Student: The target is an HTH cro/C1-type domain-containing protein.

Target sequence: MKDEGSGNRLGSYLRARRQLVSPAQAGLPPGGHRRVPGLRREEVALLAGISPDYYLRLERGRDKNPSPQVLESLARVLHLDDIERAYLLGLVAARPRAPRRKRPEHVPARVHELLAHLQIPAFVEGRAFDVLASNPMAVALSPRLRPGQNRLRSLLLDPEEQAFQQDWLKATADFVAALRTTIGDDIDNPRFVELVGELALSSERFRSLWARHDVRGLDGGTTTINHPVVGELRLHRDKLTIDDVILVLYYPDKDSDSDEKLRLLAALSLTESAGPAHDRSAGDPR

Starting minibinder: MTEEEKKREEKRYEAARLLTELLYEFIDKMDEDPSIKGTTKEFIEFVKEYLKENGISESIFDV

Structure prediction before any mutation:
Amino acid sequence: MKDEGSGNRLGSYLRARRQLVSPAQAGLPPGGHRRVPGLRREEVALLAGISPDYYLRLERGRDKNPSPQVLESLARVLHLDDIERAYLLGLVAARPRAPRRKRPEHVPARVHELLAHLQIPAFVEGRAFDVLASNPMAVALSPRLRPGQNRLRSLLLDPEEQAFQQDWLKATADFVAALRTTIGDDIDNPRFVELVGELALSSERFRSLWARHDVRGLDGGTTTINHPVVGELRLHRDKLTIDDVILVLYYPDKDSDSDEKLRLLAALSLTESAGPAHDRSAGDPR
Amino acid sequence: MTEEEKKREEKRYEAARLLTELLYEFIDKMDEDPSIKGTTKEFIEFVKEYLKENGISESIFDV
Repeated sequence: MKDEGSGNRLGSYLRARRQLVSPAQAGLPPGGHRRVPGLRREEVALLAGISPDYYLRLERGRDKNPSPQVLESLARVLHLDDIERAYLLGLVAARPRAPRRKRPEHVPARVHELLAHLQIPAFVEGRAFDVLASNPMAVALSPRLRPGQNRLRSLLLDPEEQAFQQDWLKATADFVAALRTTIGDDIDNPRFVELVGELALSSERFRSLWARHDVRGLDGGTTTINHPVVGELRLHRDKLTIDDVILVLYYPDKDSDSDEKLRLLAALSLTESAGPAHDRSAGDPR
Repeated sequence: MTEEEKKREEKRYEAARLLTELLYEFIDKMDEDPSIKGTTKEFIEFVKEYLKENGISESIFDV
């Protein structure tokens, strides 16, 4: 029991992925009785050129080191994209036992300076979506972007974040798939274990998404949020790697309505940060 | 870090690890039985049954 989940990630992934490939996508005829929409084990085996018994052993975790040729055939049969293929290969790759991550994630002093110079919402995100540092514009955009917050936890458990996201269903699916990709084989990392355990207990949405076994890279993209003060904002999001940390940027199209709304939020945050006794301070540059 | 703080941290880690492992088992159960919808109530009952069957006190989550 104790090794089933961690020791059979290959089999669980193969099972989940074959359920997502229709017979038509695999080039199989549409006939016959089908109790499920995806490929049967014997169909995957046939298309991959391996025996059904061997494929069953892979799904059950009885064979944990299939050849690269078998893995490539499975990736092709299951129509895996580059990220999904890399994930599959990573589940099998013989690695030296890596030491558990022992160092807390650290934000270099120069990255704190970079954050202070950026005039758009920006923050540093840990591998488990922890907000490690943020600039004033990020906090003005959302209090859930303050240091110490967790992006995925907010998304799944905070009703204000659910209302904030115009497409909450897509956002949750993307972030959970990205978490699985980031974890990869680093499953004993204490922060990942803690986060997954909390969300497993607290969120039906998380359990449902985790059952899909989706993997996804977090590409740049555009999202729309429903801001409680300024209304709808259309923002691009990009992630930039600096040394060992990830800088996340939100920015609108130049001179758009969203650009004006962000400037308004910046002005409002200066008024609130100054407080009633300091609301007329001319010496508080930003 | 004191010995007491170190022990408390280890207890939190082990509790979280147990929940993560039980999530994997619960997902396998959901894959095999479509009547299981994955609700919080269903998962909590699954966890409680596991603890009872293995003689583990629910206090493991009180860290």

All structures and binding effects here are computed predictions, not laboratory measurements. What happens to binding in the A16G variant?

Tutor: It likely stays put. Ala16, in the binder's first helix, rests against the target's Val193 and Glu194. Glycine only grazes Val193 and Gly197, and the binder's Leu23 and Thr39 lose touch with the target's Phe206 and Glu204. The methyl group seems dispensable, but with nothing gained, the starting design remains the current lead.

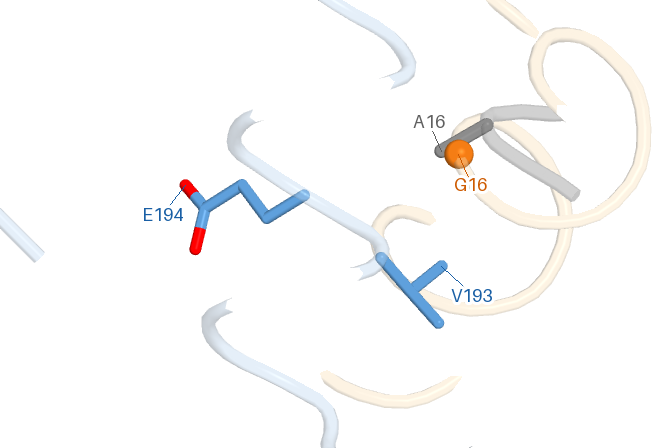
A16G beside the target's Val193 and Glu194, with the old side chain gray, the new one orange and target residues blue. Throughout, dashed lines are the polar contacts of just the one model drawn; the text goes by what most predictions agree on, which may be fewer bonds.

Student: If T39S went into the binder, would the complex be more or less stable?

Tutor: About equally stable, by prediction. Thr39, in a binder loop, leans on the target's Glu204 and hydrogen-bonds through its backbone to Arg207. Serine gives up the Glu204 contact but keeps the bond, which needs no particular side chain. The current lead stays.

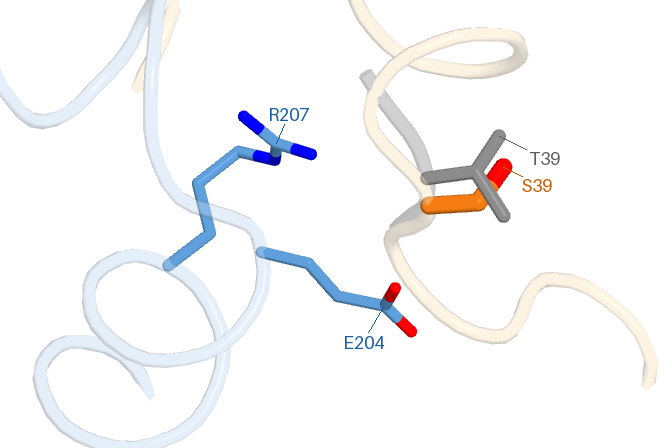
T39S with the target's Glu204 and Arg207.

Student: Is the I27L variant a stronger or weaker binder than the current lead?

Tutor: Weaker, as modelled. Ile27, in the binder's first helix, sits against the target's Trp210 and Ala211, whereas the leucine variant has no reliable placement on the target. The two side chains are equally large and similarly greasy, so where they branch may be what matters.

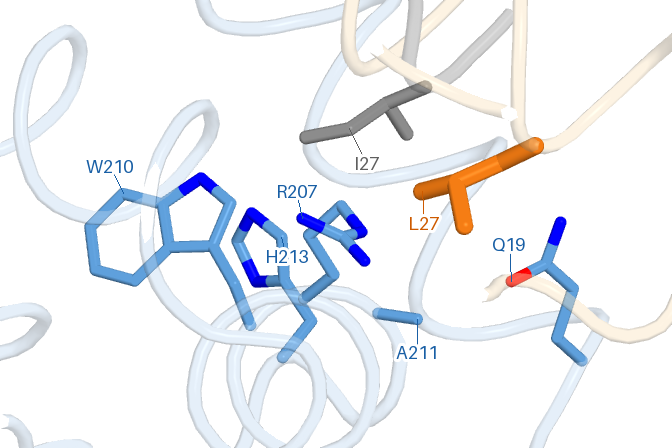
I27L among target residues including Arg207, Trp210 and Ala211.

Student: What does M30V do to binding?

Tutor: It likely goes down, and the binder's position becomes uncertain. The contacts don't explain this, since Met30 has no consistent partner on the target. Valine suits helices less well than methionine, so it might unsettle the binder's first helix.

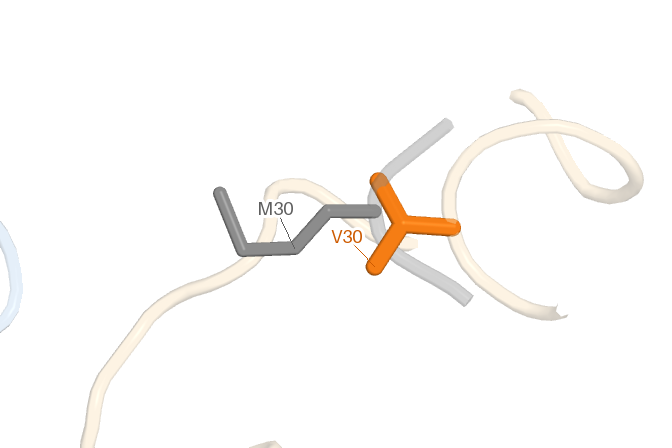
M30V, with no target residue near enough to be drawn.

Student: Would R17K make the complex more or less stable?

Tutor: The prediction is about equally stable. In this design Arg17, on the binder's first helix, only brushes the target's Asp188 and Val193. Lysine does the same and keeps the positive charge, so arginine stays.

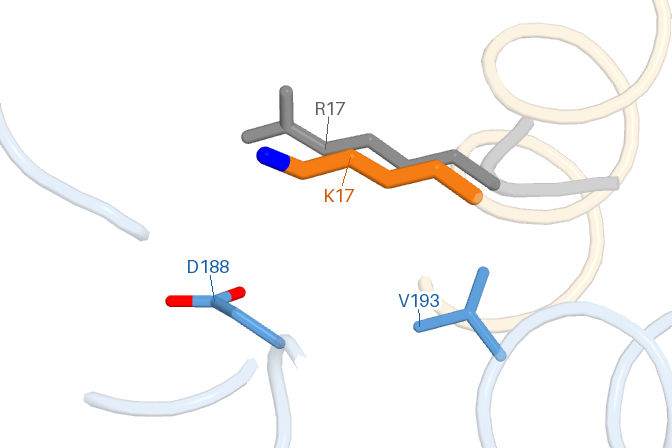
R17K near the target's Asp188 and Val193.

Student: With L23V, G38D and I44V together, is the binder stronger or weaker?

Tutor: Predicted to be weaker, with no dependable bound arrangement. In the current lead, first-helix Leu23 nestles among the target's Ala200, Phe206, Arg207 and Trp210. Gly38, in the loop, bonds to Arg207 through its backbone, and second-helix Ile44 skims the target's Leu201. Valine may be too short at 23, or aspartate may strain the loop, but these effects can't be separated.

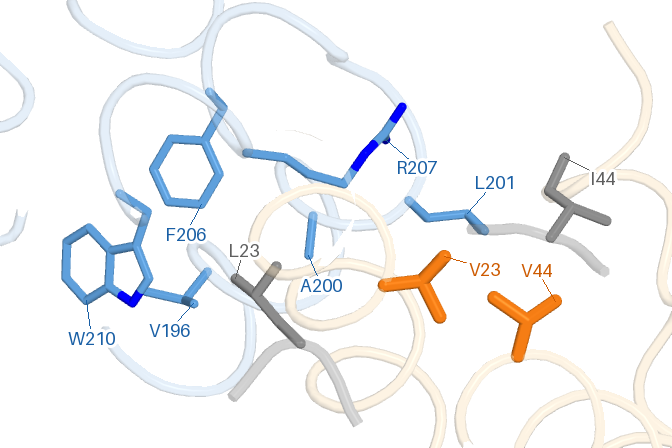
L23V and I44V laid onto the earlier design's pose, near target residues including Ala200, Leu201 and Trp210.

Student: What happens to binding with E25M, F43Q and I44M?

Tutor: It likely drops, and the model can't place this design with confidence. The binder's Glu25 and Ile44 have only glancing contact with the target's Met1 and Leu201. Phe43, in the second helix, lies against the target's Ala200, Leu201 and Arg207. Putting polar glutamine on that largely nonpolar surface is a plausible cause, though it isn't tested alone.

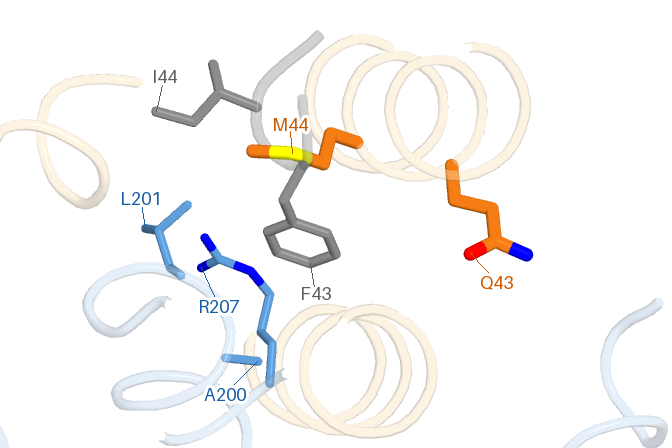
F43Q and I44M laid onto the earlier design's pose, by the target's Ala200, Leu201 and Arg207.

Student: If Y24D went in, would the complex be more or less stable?

Tutor: Far more stable, the predictions say, and this becomes the current lead. Tyr24, in the binder's first helix, lies against the target's Gly5 and Trp210. Aspartate instead hydrogen-bonds to Trp210, while the binder's Thr39 loses contact with the target's Glu204. A carboxylate is a good acceptor for tryptophan's ring NH, and shedding the bulky tyrosine may also let the helix seat better.

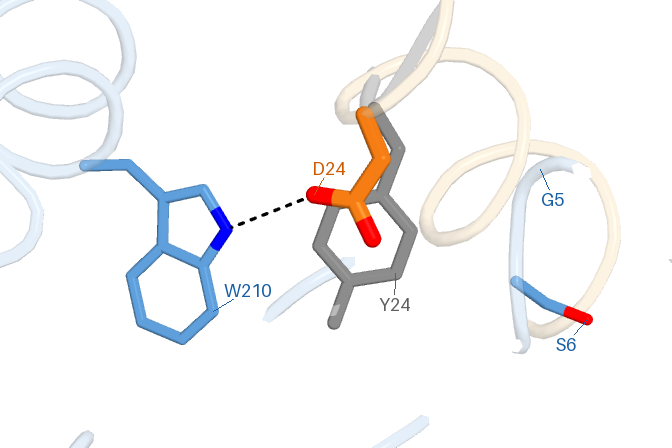
Y24D with the target's Gly5, Ser6 and Trp210.

Student: Is a design with R12L, F43M and I44S stronger or weaker than the current lead?

Tutor: Much weaker in the model, which finds no convincing way to dock it. Leucine can't keep the salt bridge between the binder's first-helix Arg12 and the target's Glu194. Methionine removes the ring of Phe43 from the target's Ala200, Leu201 and Arg207, and serine puts a small polar group near Leu201. Any of these could contribute.

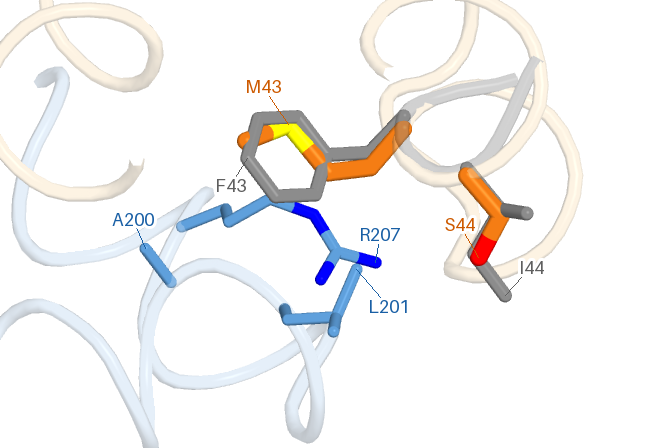
F43M and I44S near the target's Ala200, Leu201 and Arg207.

Student: What happens to binding with T20F, E25Q and F43D?

Tutor: It likely falls sharply, leaving no trustworthy complex to inspect. In the current lead, first-helix Thr20 touches the target's Val196, and Glu25 just reaches its Lys2. Aspartate at 43 would put a charge where a ring meets the target's Ala200 and Leu201, which could be costly. With the replacements bundled, this says little about phenylalanine at 20.

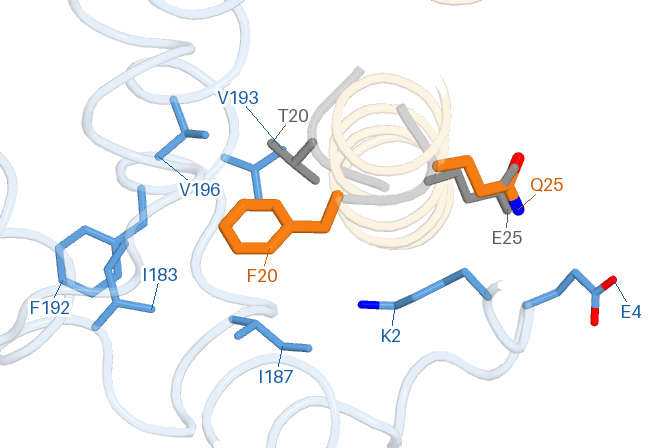
T20F and E25Q with target residues including Lys2, Phe192 and Val196.

Student: Would R17H leave the complex more or less stable?

Tutor: Far less stable, as computed. In the current lead, which carries Y24D, the binder's Arg17 forms a salt bridge with the target's Asp188 and a hydrogen bond to the backbone of Ile187. Histidine merely rests on Val193. The binder's Asp24 also loses its bond to Trp210, and Leu23 its contact with Phe206. Shorter and mostly uncharged, histidine probably can't engage that target loop. The earlier lysine kept both reach and charge, and came before these bonds formed.

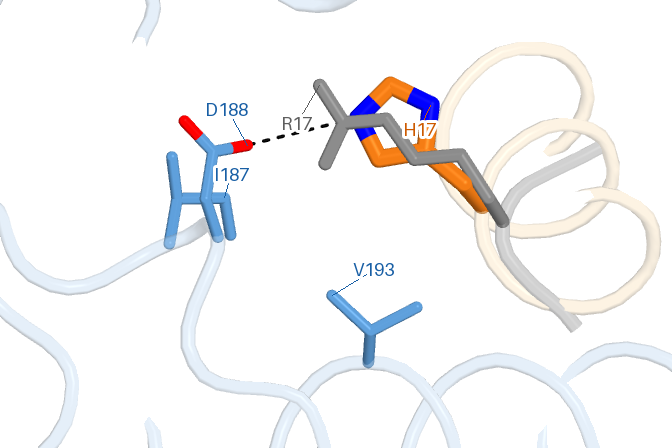
R17H with the target's Ile187, Asp188 and Val193.

Student: Is the L23A variant a stronger or weaker binder?

Tutor: It is expected to be much weaker, and has no well-defined place on the target. The binder's Leu23 fills the space between the target's Ala200, Phe206, Arg207 and Trp210, where alanine would probably leave a cavity. This time the replacement stands alone, so the loss traces to position 23.

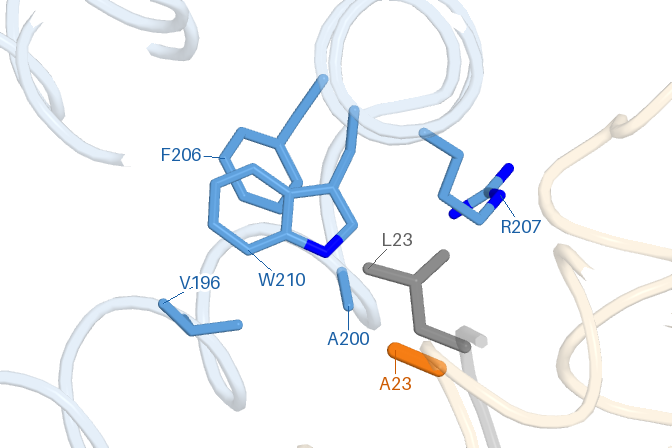
L23A among the target's Val196, Ala200, Phe206, Arg207 and Trp210.

Student: What happens to binding when A16G, D31E and T39S are combined?

Tutor: It likely goes up, and all three carry forward into the current lead. Gly16 has only faint contact with the target's Val193, where alanine sat snugly, and Ser39 keeps the backbone bond to Arg207. In the first helix, Glu31 retains Asp31's salt bridge to the target's Arg15, without the additional packing. The binder's Glu9 gains contact with the target's Lys102, while Tyr13 loses a hydrogen bond to the backbone of Asp188.

These shifts don't clearly explain the gain. A16G and T39S were each neutral alone, but that was before Y24D, so D31E can't be given the credit.

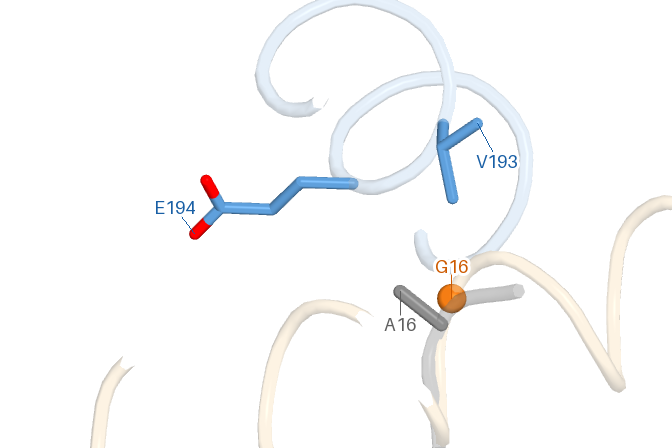
A16G beside the target's Val193 and Glu194.

Student: If Y13L went into the binder, would the complex be more or less stable?

Tutor: Less stable, by prediction. Tyr13, in the binder's first helix, spreads across the target's Arg100, Pro190 and Val193, while leucine reaches only Pro190. The broad ring seems to cover this surface better, so tyrosine stays.

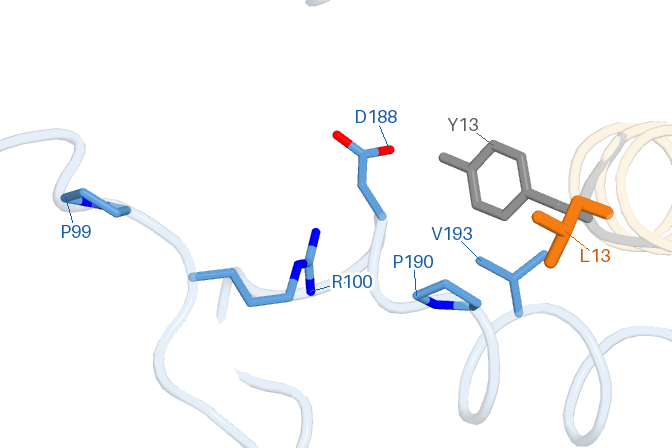
Y13L with target residues including Arg100, Pro190 and Val193.

Student: Is the T20W variant stronger or weaker than the current lead?

Tutor: Stronger, as modelled, and it becomes the current lead. The binder's Thr20 touches just Val196 on the target, whereas tryptophan meets Ile183, Ile187, Phe192, Val193, Val196 and Trp210. The binder's Arg17 regains its bond to the backbone of Ile187, though Glu9 and Leu23 lose contact with the target's Lys102 and Phe206. The large ring apparently fills a hydrophobic hollow that threonine left mostly empty. That suggests bulk alone wasn't the trouble in the design containing T20F.

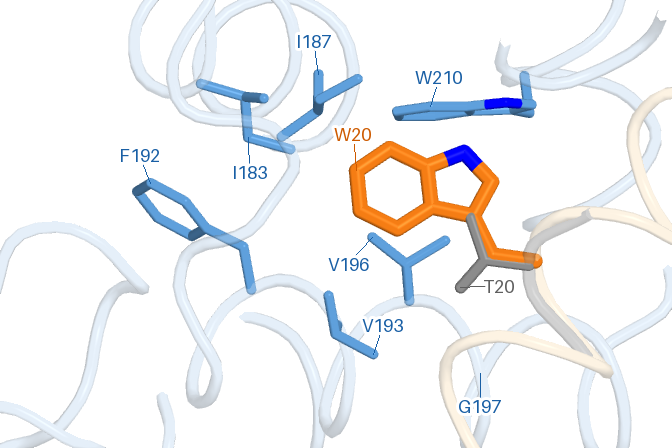
T20W among target residues including Ile183, Ile187, Phe192 and Trp210.

Student: What happens to binding with E10I, L23V and F43L?

Tutor: It likely drops steeply, and the binding mode is unresolved. Glu10, in the binder's first helix, only skirts the target's Arg101. Leu23 and Phe43 both press against the target's Ala200 and Arg207, so shrinking them together may loosen the core of the interface even though both stay hydrophobic. The individual contributions are unknown.

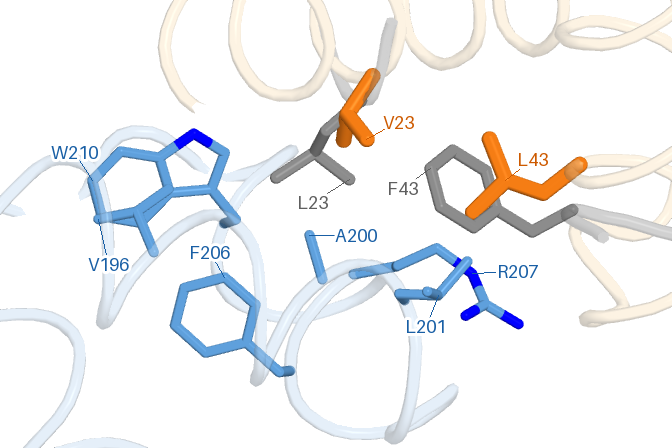
F43L and L23V with target residues including Ala200, Leu201, Arg207 and Trp210.

Student: Would L23D make the complex more or less stable?

Tutor: Far less stable in the prediction, with no credible docking. The binder's Leu23 lies against the target's Ala200, Arg207 and Trp210. Aspartate might seem a match for the arginine, but it removes nonpolar surface and would probably bury a charge. As with alanine and valine, a shorter side chain appears to fit poorly here.

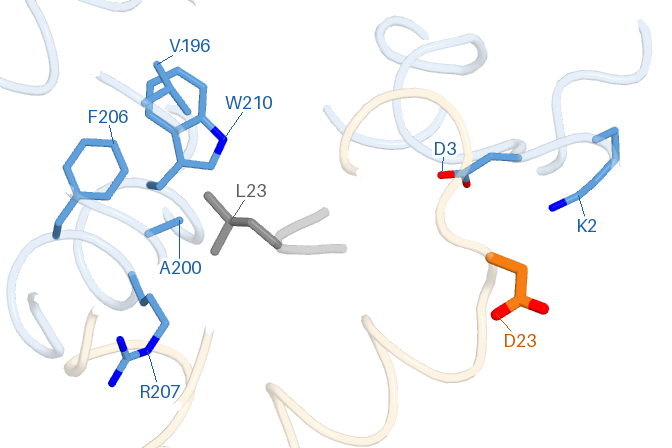
L23D laid onto the earlier design's pose, near target residues including Ala200, Arg207 and Trp210.

Student: Which design comes out best overall?

Tutor: The one carrying A16G, T20W, Y24D, D31E and T39S. It is predicted to bind far better than the starting design, and its interface is modelled with confidence.

Final sequence: MTEEEKKREEKRYEAGRLLWELLDEFIDKMEEDPSIKGSTKEFIEFVKEYLKENGISESIFDV

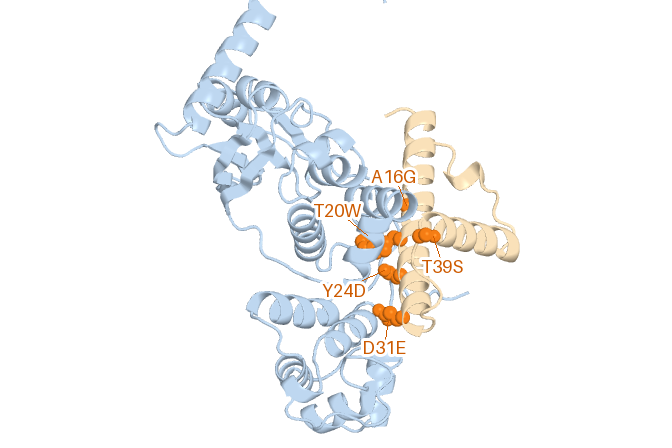
The whole final complex, with the target pale blue, the binder pale orange and side chains that differ from the start as orange spheres.

Student: So what does this target want from a binder?

Tutor: The predictions favor a helix presenting well-fitted nonpolar side chains: tryptophan at 20 for the hollow around the target's Phe192, leucine at 23 and isoleucine at 27 against Trp210, and tyrosine at 13 over Pro190 and Val193. The binder's Leu19 and Phe43 cover the target's Leu201. Every design replacing Phe43 fares worse, though always alongside other replacements.

Around this core, they favor aspartate at 24 to bond with the target's Trp210, and arginine at 17 to reach Ile187 and Asp188. The best design also pairs its Arg12 with the target's Glu194, and its Asp28 and Glu31 with Arg15. Binder residues 38 to 40 hydrogen-bond to the target's Arg207, and positions 16 and 39 tolerate the smaller residues tried.

The predictions argue against shortening or charging position 23, histidine at 17, leucine at 13 or 27, and valine at 30, even though that position makes no steady contact with the target.